The starting design was a 119-residue nanobody that sat across strand, helix and loop residues of its target, the Bacteroidota UPF0102 protein DRI98_07535, using all three CDR loops and part of its framework. All structures and binding changes described here were computed from predicted interfaces rather than measured.

Target sequence: MNHCDIGRNAEQLAVGFLRARGYHIWRTNWRWGKKELDIVATFGGLLIVVEVKSMVGNRVNHPSEVVDQRKQRHIVRAAEGFIRVFNSHRPTRFDVIAVIYHAGRIEIEHIENAFRPEVE

Starting nanobody, numbered sequentially along the chain: EVQLVESGGGLVQPGGSLRLSCAASGRTSSIYLIGWFRQAPGQEREFVALIYWRDGGTDYSDSAKGRFTISRDNAKNTVYLQMNSLKPEDTGVYFCAAFVDDDDDYDYWGQGTQVTVSS

Folding the sequences together gives this model.
Amino acid sequence: MNHCDIGRNAEQLAVGFLRARGYHIWRTNWRWGKKELDIVATFGGLLIVVEVKSMVGNRVNHPSEVVDQRKQRHIVRAAEGFIRVFNSHRPTRFDVIAVIYHAGRIEIEHIENAFRPEVE
Amino acid sequence: EVQLVESGGGLVQPGGSLRLSCAASGRTSSIYLIGWFRQAPGQEREFVALIYWRDGGTDYSDSAKGRFTISRDNAKNTVYLQMNSLKPEDTGVYFCAAFVDDDDDYDYWGQGTQVTVSS
């Protein structure tokens, strides 16, 4: 399985993981200029923006290992675009799903509230 | 700044078709997508369809998918919404909006065109 196949597989697994837990998937791979949101979902009155990362053999110890500050700003900017286009009134939460490939198994780690936008 | 003018609305019978046009002018190079939205009396404005300005990628609301088609004339700064199999619940004022991706993050809206689907 090459990196492109691993990435697409990881997003599909993340969507399935969220659906199984009662999330409603609104959009996947939603574009805002040169920026992209992997998954946009709703849950419990919230808009949930999920960044999906795939990795081999390592666990996520901190969200910054997956989404650095530049990427965080990128995601927040694209989410603002989504909110304007779709007229969302929901409070927004930013999550990370790490899909970790091990020999013989796949581990999914969901980090809720992985980062917050700067409010100033 | 971007100016948008909608046209093509009207009165049509259920099952009929209309083609709406959205003519863009001004700083159109800053547009990254154009969307169609509609608003019935007493309702919030709702998304119908969008098209990305440069590559022509599209997205649709659940109510529009399979019945409506958004397109762009590459030689013109005009976006179209072809509406087929129209239903009374499609009645409303249809707006186009241009969304720009620059430091100011402005969105620009047209005046709207009325679509009425009635026997």
């Amino acid at each position: 399985m090459n990196h492109c196949d691993i990435g697409r597989n990881a997003e599909q697994l993340a969507v399935g993981f969220l659906r199984a837990r009662g999330y409603h998937i609104w959009r996947t791979n939603w574009r805002w200029g040169k920026k992209e949101l992997d998954i946009v979902a709703t849950f419990g009155g919230l808009l949930i923006v999920v960044e999906v990362k795939s990795m081999v053999g390592n666990r996520v110890n901190h969200p910054s290992e997956v989404v650095d500050q530049r990427k965080q700003r990128h995601i927040v900017r694209a989410a603002e675009g989504f909110i304007r286009v779709f007229n969302s009134h929901r409070p927004t939460r930013f999550d990370v799903i790490a899909v970790i490939y091990h020999a013989g198994r796949i581990e999914i780690e969901h980090i809720e509230n992985a980062f917050r936008p700067e409010v100033e | 700044e971007v100016q948008l003018v909608e046209s093509g609305g009207g009165l049509v019978q259920p099952g009929g078709s209309l083609r709406l046009s959205c003519a863009a002018s001004g700083r159109t190079s800053s547009i990254y997508l154009i969307g169609w939205f509609r608003q019935a009396p007493g309702q919030e404005r709702e998304f119908v369809a969008l098209i990305y300005w440069r590559d022509g990628g599209t997205d649709y609301s659940d109510s529009a998918k399979g019945r409506f088609t958004i397109s762009r004339d590459n030689a013109k700064n005009t976006v179209y919404l072809q509406m087929n199999s129209l239903k009374p619940e499609d009645t409303g004022v249809y707006f186009c909006a241009a969304f720009v991706d620059d430091d100011d993050d402005y969105d620009y809206w047209g005046q709207g065109t009325q679509v009425t689907v009635s026997s």

The binder's aromatic residues covered a greasy patch: Y32 lay against target W32 and G33, F37 against V85, F47 against F86, and F99 against W32, R84 and V85. Around them, binder aspartates paired with positive target residues: D55 with R31, D59 with R27, D101 with K35 and R77, D105 with R77 and R84, and D107 with R84. Each mutant was compared with the parent sequence, meaning the best design up to that point.

With L33V/D59H, predicted binding was far poorer. Binder L33 had only grazed target W32, whereas D59 had leaned on target R27 and formed a salt bridge with it. A mostly neutral histidine would give up that attraction, though the mutant could not be placed reliably enough to check.

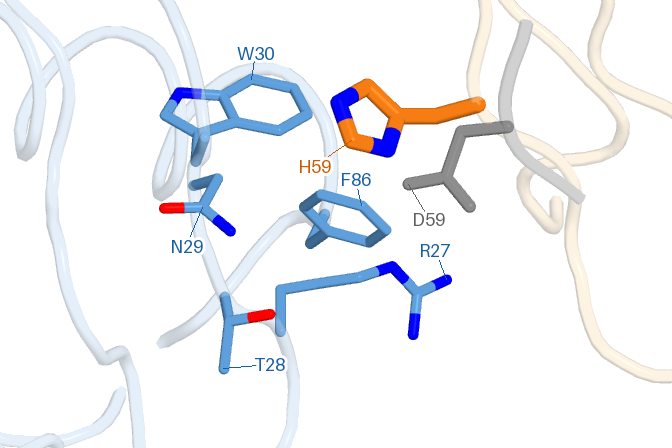
D59H near target R27, W30 and F86, with the old side chain in gray, the new one in orange and target residues in blue. Throughout, dashed lines are the polar contacts of just the one model drawn; the discussion ignores those that don't recur across predictions.

The Y52L/F99Y mutant was predicted to lose a great deal of affinity. Binder Y52 had rested on target R31 and hydrogen-bonded to its backbone, a bond no leucine side chain can make. Tyrosine at 99 added a hydroxyl to a ring in largely nonpolar surroundings. Without a trustworthy complex, either swap remained suspect.

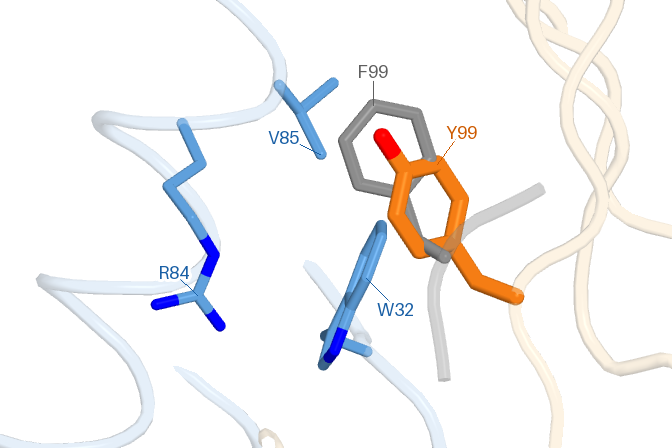
F99Y beside target W32, R84 and V85.

According to the prediction, D55Q/F99Y made the binder much worse at holding the target. Glutamine removed the charge that had paired binder D55 with target R31, and no clear binding mode emerged. F99Y had now featured in two large losses, which suggested a poor fit without isolating it.

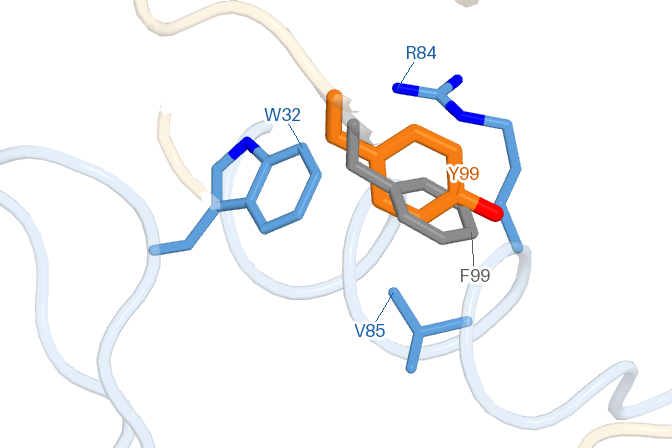
F99Y with target W32, R84 and V85 around it.

Carrying R54G/V100D, the binder was about unchanged in modelled binding, and the parent sequence stayed. Neither arginine nor glycine at 54 held a lasting contact, and aspartate at 100 skimmed target W32 and R84 just as valine had. Binder F99 lost its packing against W32, with no evident net cost.

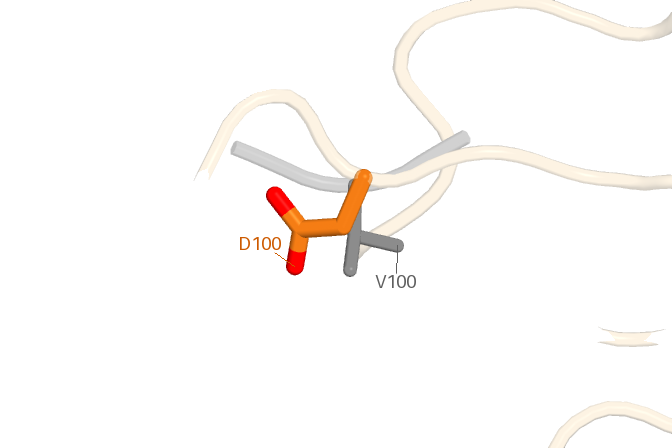
V100D, with no target residue near enough to be drawn.

With G57Q/D107W, binding was expected to be much poorer. Binder G57 had sat at the edge of target R31, and D107 had formed a salt bridge with target R84. The new contacts were uncertain, but added bulk at either site or the missing charge could have been responsible.

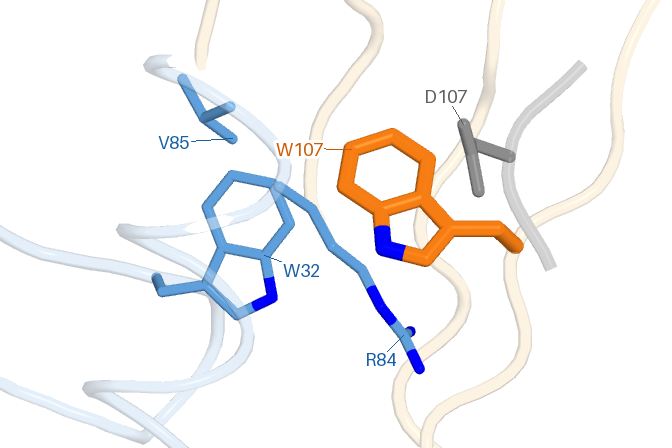
D107W near target W32, R84 and V85.

The D55N/D102W mutant suffered a large drop in predicted affinity and had no dependable placement. Asparagine kept the shape of binder D55 but not its charge for target R31. Binder D102 had bonded to target R77 through a backbone hydrogen bond, which a bulky tryptophan might have disturbed by reshaping the loop.

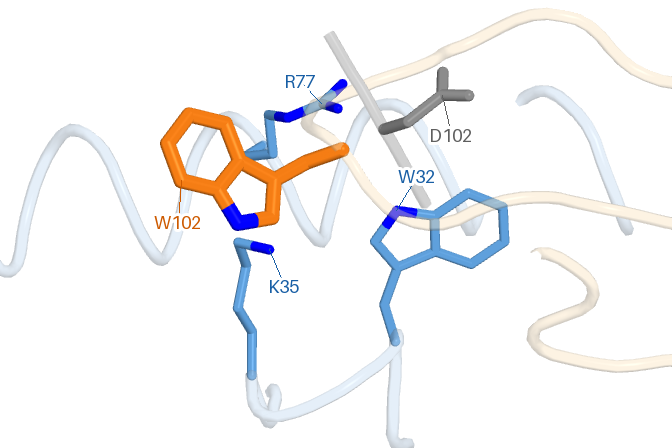
D102W laid onto the parent's pose, near target W32, K35 and R77.

The prediction had D101W/D107F holding the target far less well. Two binder aspartates, one paired with target K35 and R77 and the other with R84, became neutral rings. Aromatic rings can stack against positive side chains, but no convincing arrangement appeared to replace those salt bridges.

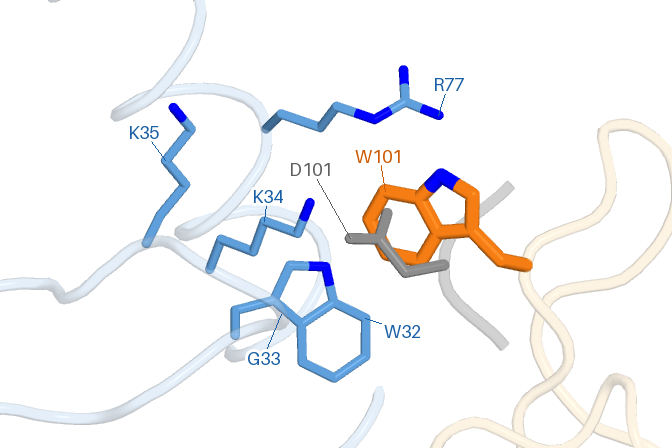
D101W among target W32, G33, K34, K35 and R77.

Carrying Y32V/F99N, the binder was severely impaired in computed binding. Both original rings had pressed against target W32. A short valine and a polar asparagine offer much less surface to a tryptophan, so lost packing was a plausible cause, although the mutant's own contacts were unresolved.

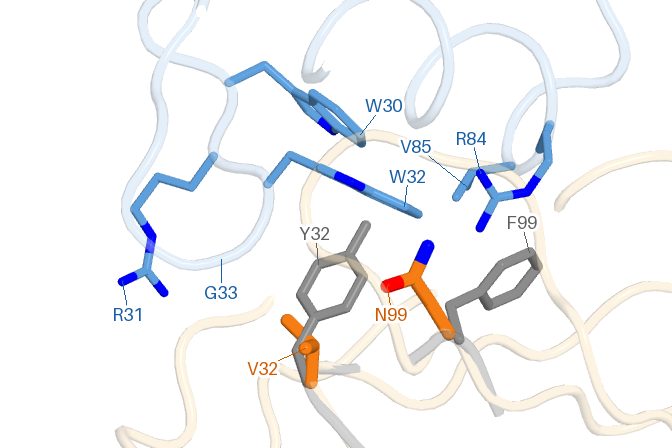
Y32V/F99N laid onto the parent's pose, near target W32, G33, R84 and V85.

With L50G/F99E, predicted binding fell steeply, leaving no credible complex. Binder L50 had lightly brushed target V85 and F86, and glycine removed that side chain altogether. Glutamate at 99 might have attracted target R84, but it also put a charge where a ring had covered W32 and V85, probably a costly exchange.

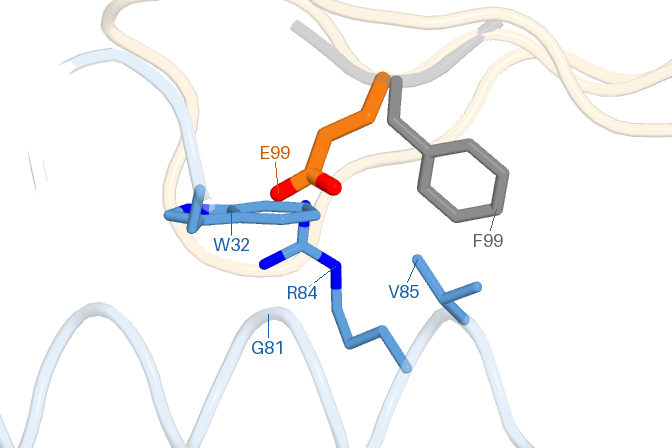
F99E laid onto the parent's pose, near target W32, G81, R84 and V85.

The D55I/D105Y mutant was expected to give up much of the parent's affinity. Tyrosine at 105 removed a like-charge encounter with target E80, but also the charge that paired with R77 and R84, while isoleucine at 55 could not form the bridge to R31. Those losses may have dominated, though the resulting geometry was unclear.

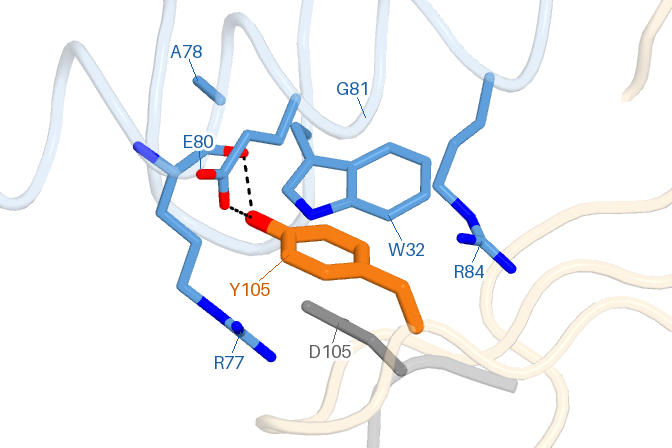
D105Y near target R77, E80 and R84.

By the prediction, Y52F/D107R left the binder with a far weaker hold. Phenylalanine lacked the hydroxyl available to binder Y52 for bonding to the target's R31 backbone. Arginine at 107 reversed the charge facing target R84, making repulsion a reasonable guess in the absence of a reliable structure.

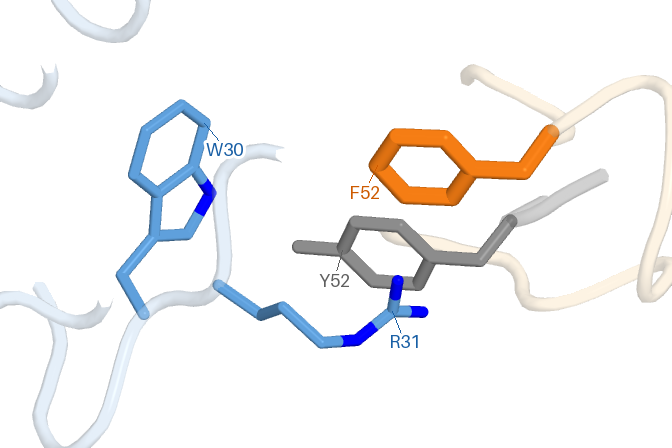
Y52F beside target W30 and R31.

Carrying L33D/D55R, the binder was greatly impaired in modelled binding and found no well-defined position. Aspartate at 33 introduced a charge at the fringe of target W32, and arginine at 55 put a positive group where target R31 had met a negative one. Either could have hurt.

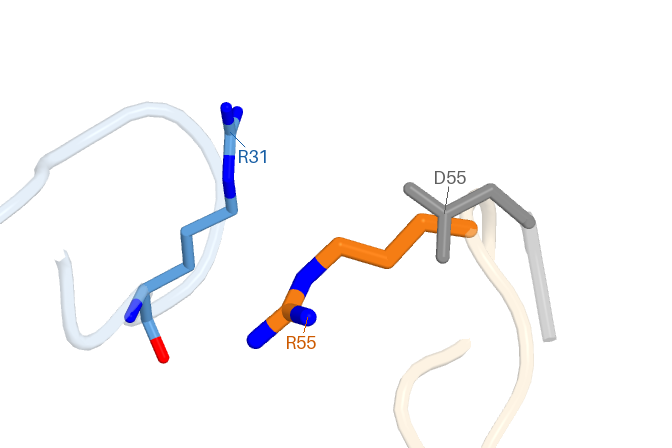
D55R beside target R31.

With Y32N/V100D, predicted binding was comparable to that of the parent sequence, which was retained. Binder residue 32 traded ring packing on target W32 and G33 for a hydrogen bond to the G33 backbone, perhaps an even exchange. Aspartate at 100 remained peripheral, only just reaching target W32.

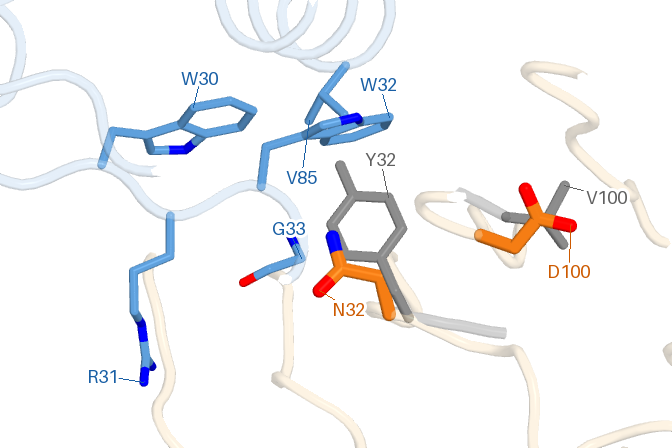
Y32N/V100D with target W30, R31, W32, G33 and V85.

The Y32N/Y52H mutant gained predicted affinity and became the parent sequence. Binder N32 hydrogen-bonded to the target's G33 backbone while also resting against W32. H52 stayed against target R31 but lost tyrosine's backbone bond. Elsewhere, binder L33 settled onto target V85, and V100 gained a backbone hydrogen bond with target R84. Since Y32N had brought no gain alongside V100D, the benefit may have depended on the combination.

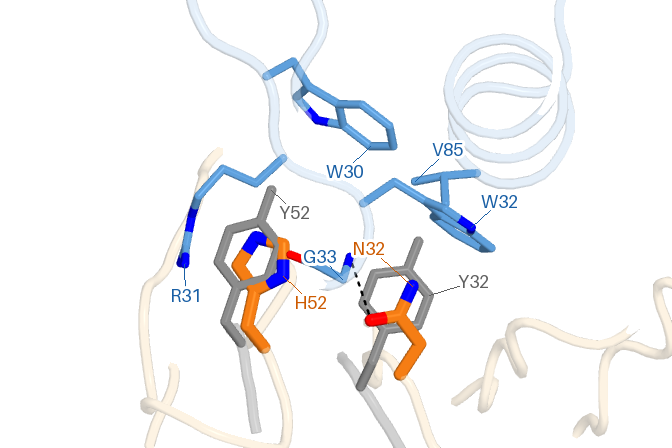
Y32N/Y52H with target W30, R31, W32, G33 and V85.

According to the prediction, L33D/R54K made this new parent much worse at holding the target. Binder L33 had by now been nestled against target W32 and V85, an unwelcoming place for a carboxylate. Lysine at 54 preserved a positive charge that had sat near target K34. The mutant's placement was uncertain, but chemistry pointed more toward L33D.

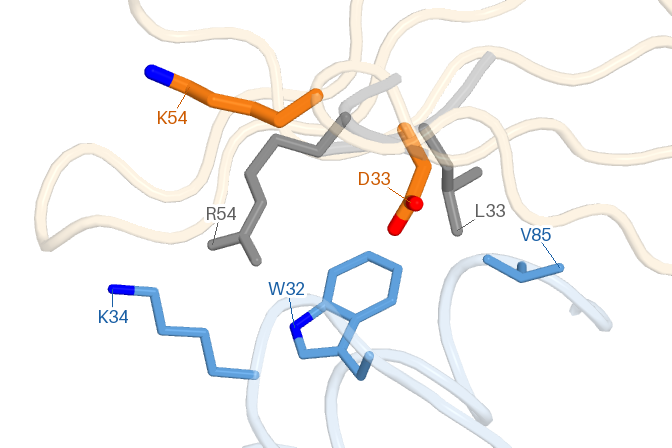
L33D/R54K near target W32, K34 and V85.

Carrying V100Y/D102Q, the binder was improved in computed binding, and both swaps joined the parent sequence. Y100 only skirted target W32 and R84, Q102 made no persistent contact, and the backbone bonds from these positions to R84 and R77 disappeared. Binder E44 gained a hydrogen bond to target N87, but L33 left target V85, and D101 lost a hydrogen bond to W32 and its salt bridge with K35. These contacts did not readily explain the gain.

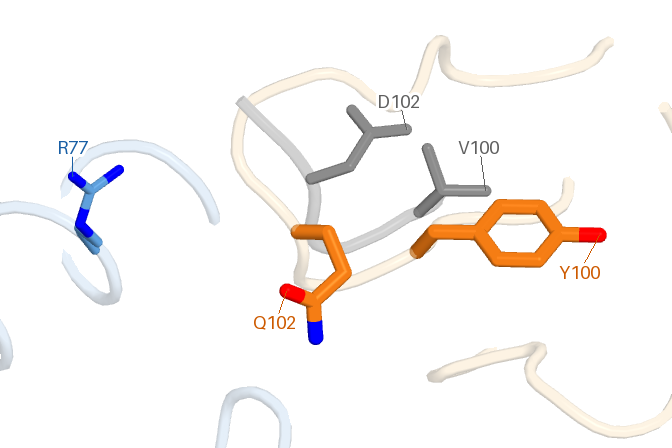
V100Y/D102Q near target R77.

With N32G/Y100H, binding was predicted to be far poorer, so neither swap was kept. Glycine at binder position 32 lost the hydrogen bond to the target's G33 backbone and made no stable contact in its place. Histidine at 100 still grazed target W32 but no longer R84. The missing bond seemed the likelier cause, though the swaps were not separated.

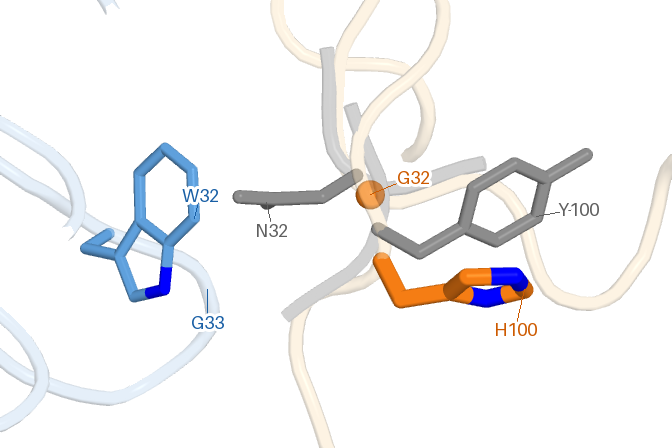
N32G/Y100H near target W32 and G33.

The best design overall carried Y32N/Y52H/V100Y/D102Q, and its predicted binding was far better than that of the starting nanobody.

Final sequence: EVQLVESGGGLVQPGGSLRLSCAASGRTSSINLIGWFRQAPGQEREFVALIHWRDGGTDYSDSAKGRFTISRDNAKNTVYLQMNSLKPEDTGVYFCAAFYDQDDDYDYWGQGTQVTVSS

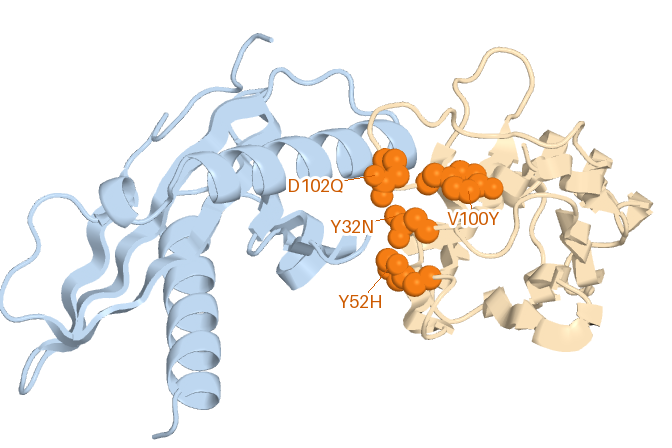
The final complex, with the target in pale blue, the binder in pale orange and the changed side chains as orange spheres.

For this target, the predictions favored a nonpolar center bordered by negative charge. In the final binder, L33, F37, F47 and F99 covered target W32, V85 and F86, while D55, D59, D103 and D107 paired with target R31, R27, R77 and R84, respectively. Framework residues added hydrogen bonds, from E44 and R45 to target N87, E44 to H89, and Y60 to R27.

They also favored asparagine at binder position 32, reaching the target's G33 backbone, together with histidine at 52 against R31. Position 100 accepted quite different side chains, with tyrosine preferred in combination with glutamine at 102. Because swaps always came in pairs, the cautions are inferences: avoid replacing the binder's F99 with anything more polar, charging L33, cutting residue 32 down to glycine, or neutralizing or reversing the aspartates that form salt bridges with the target's arginines.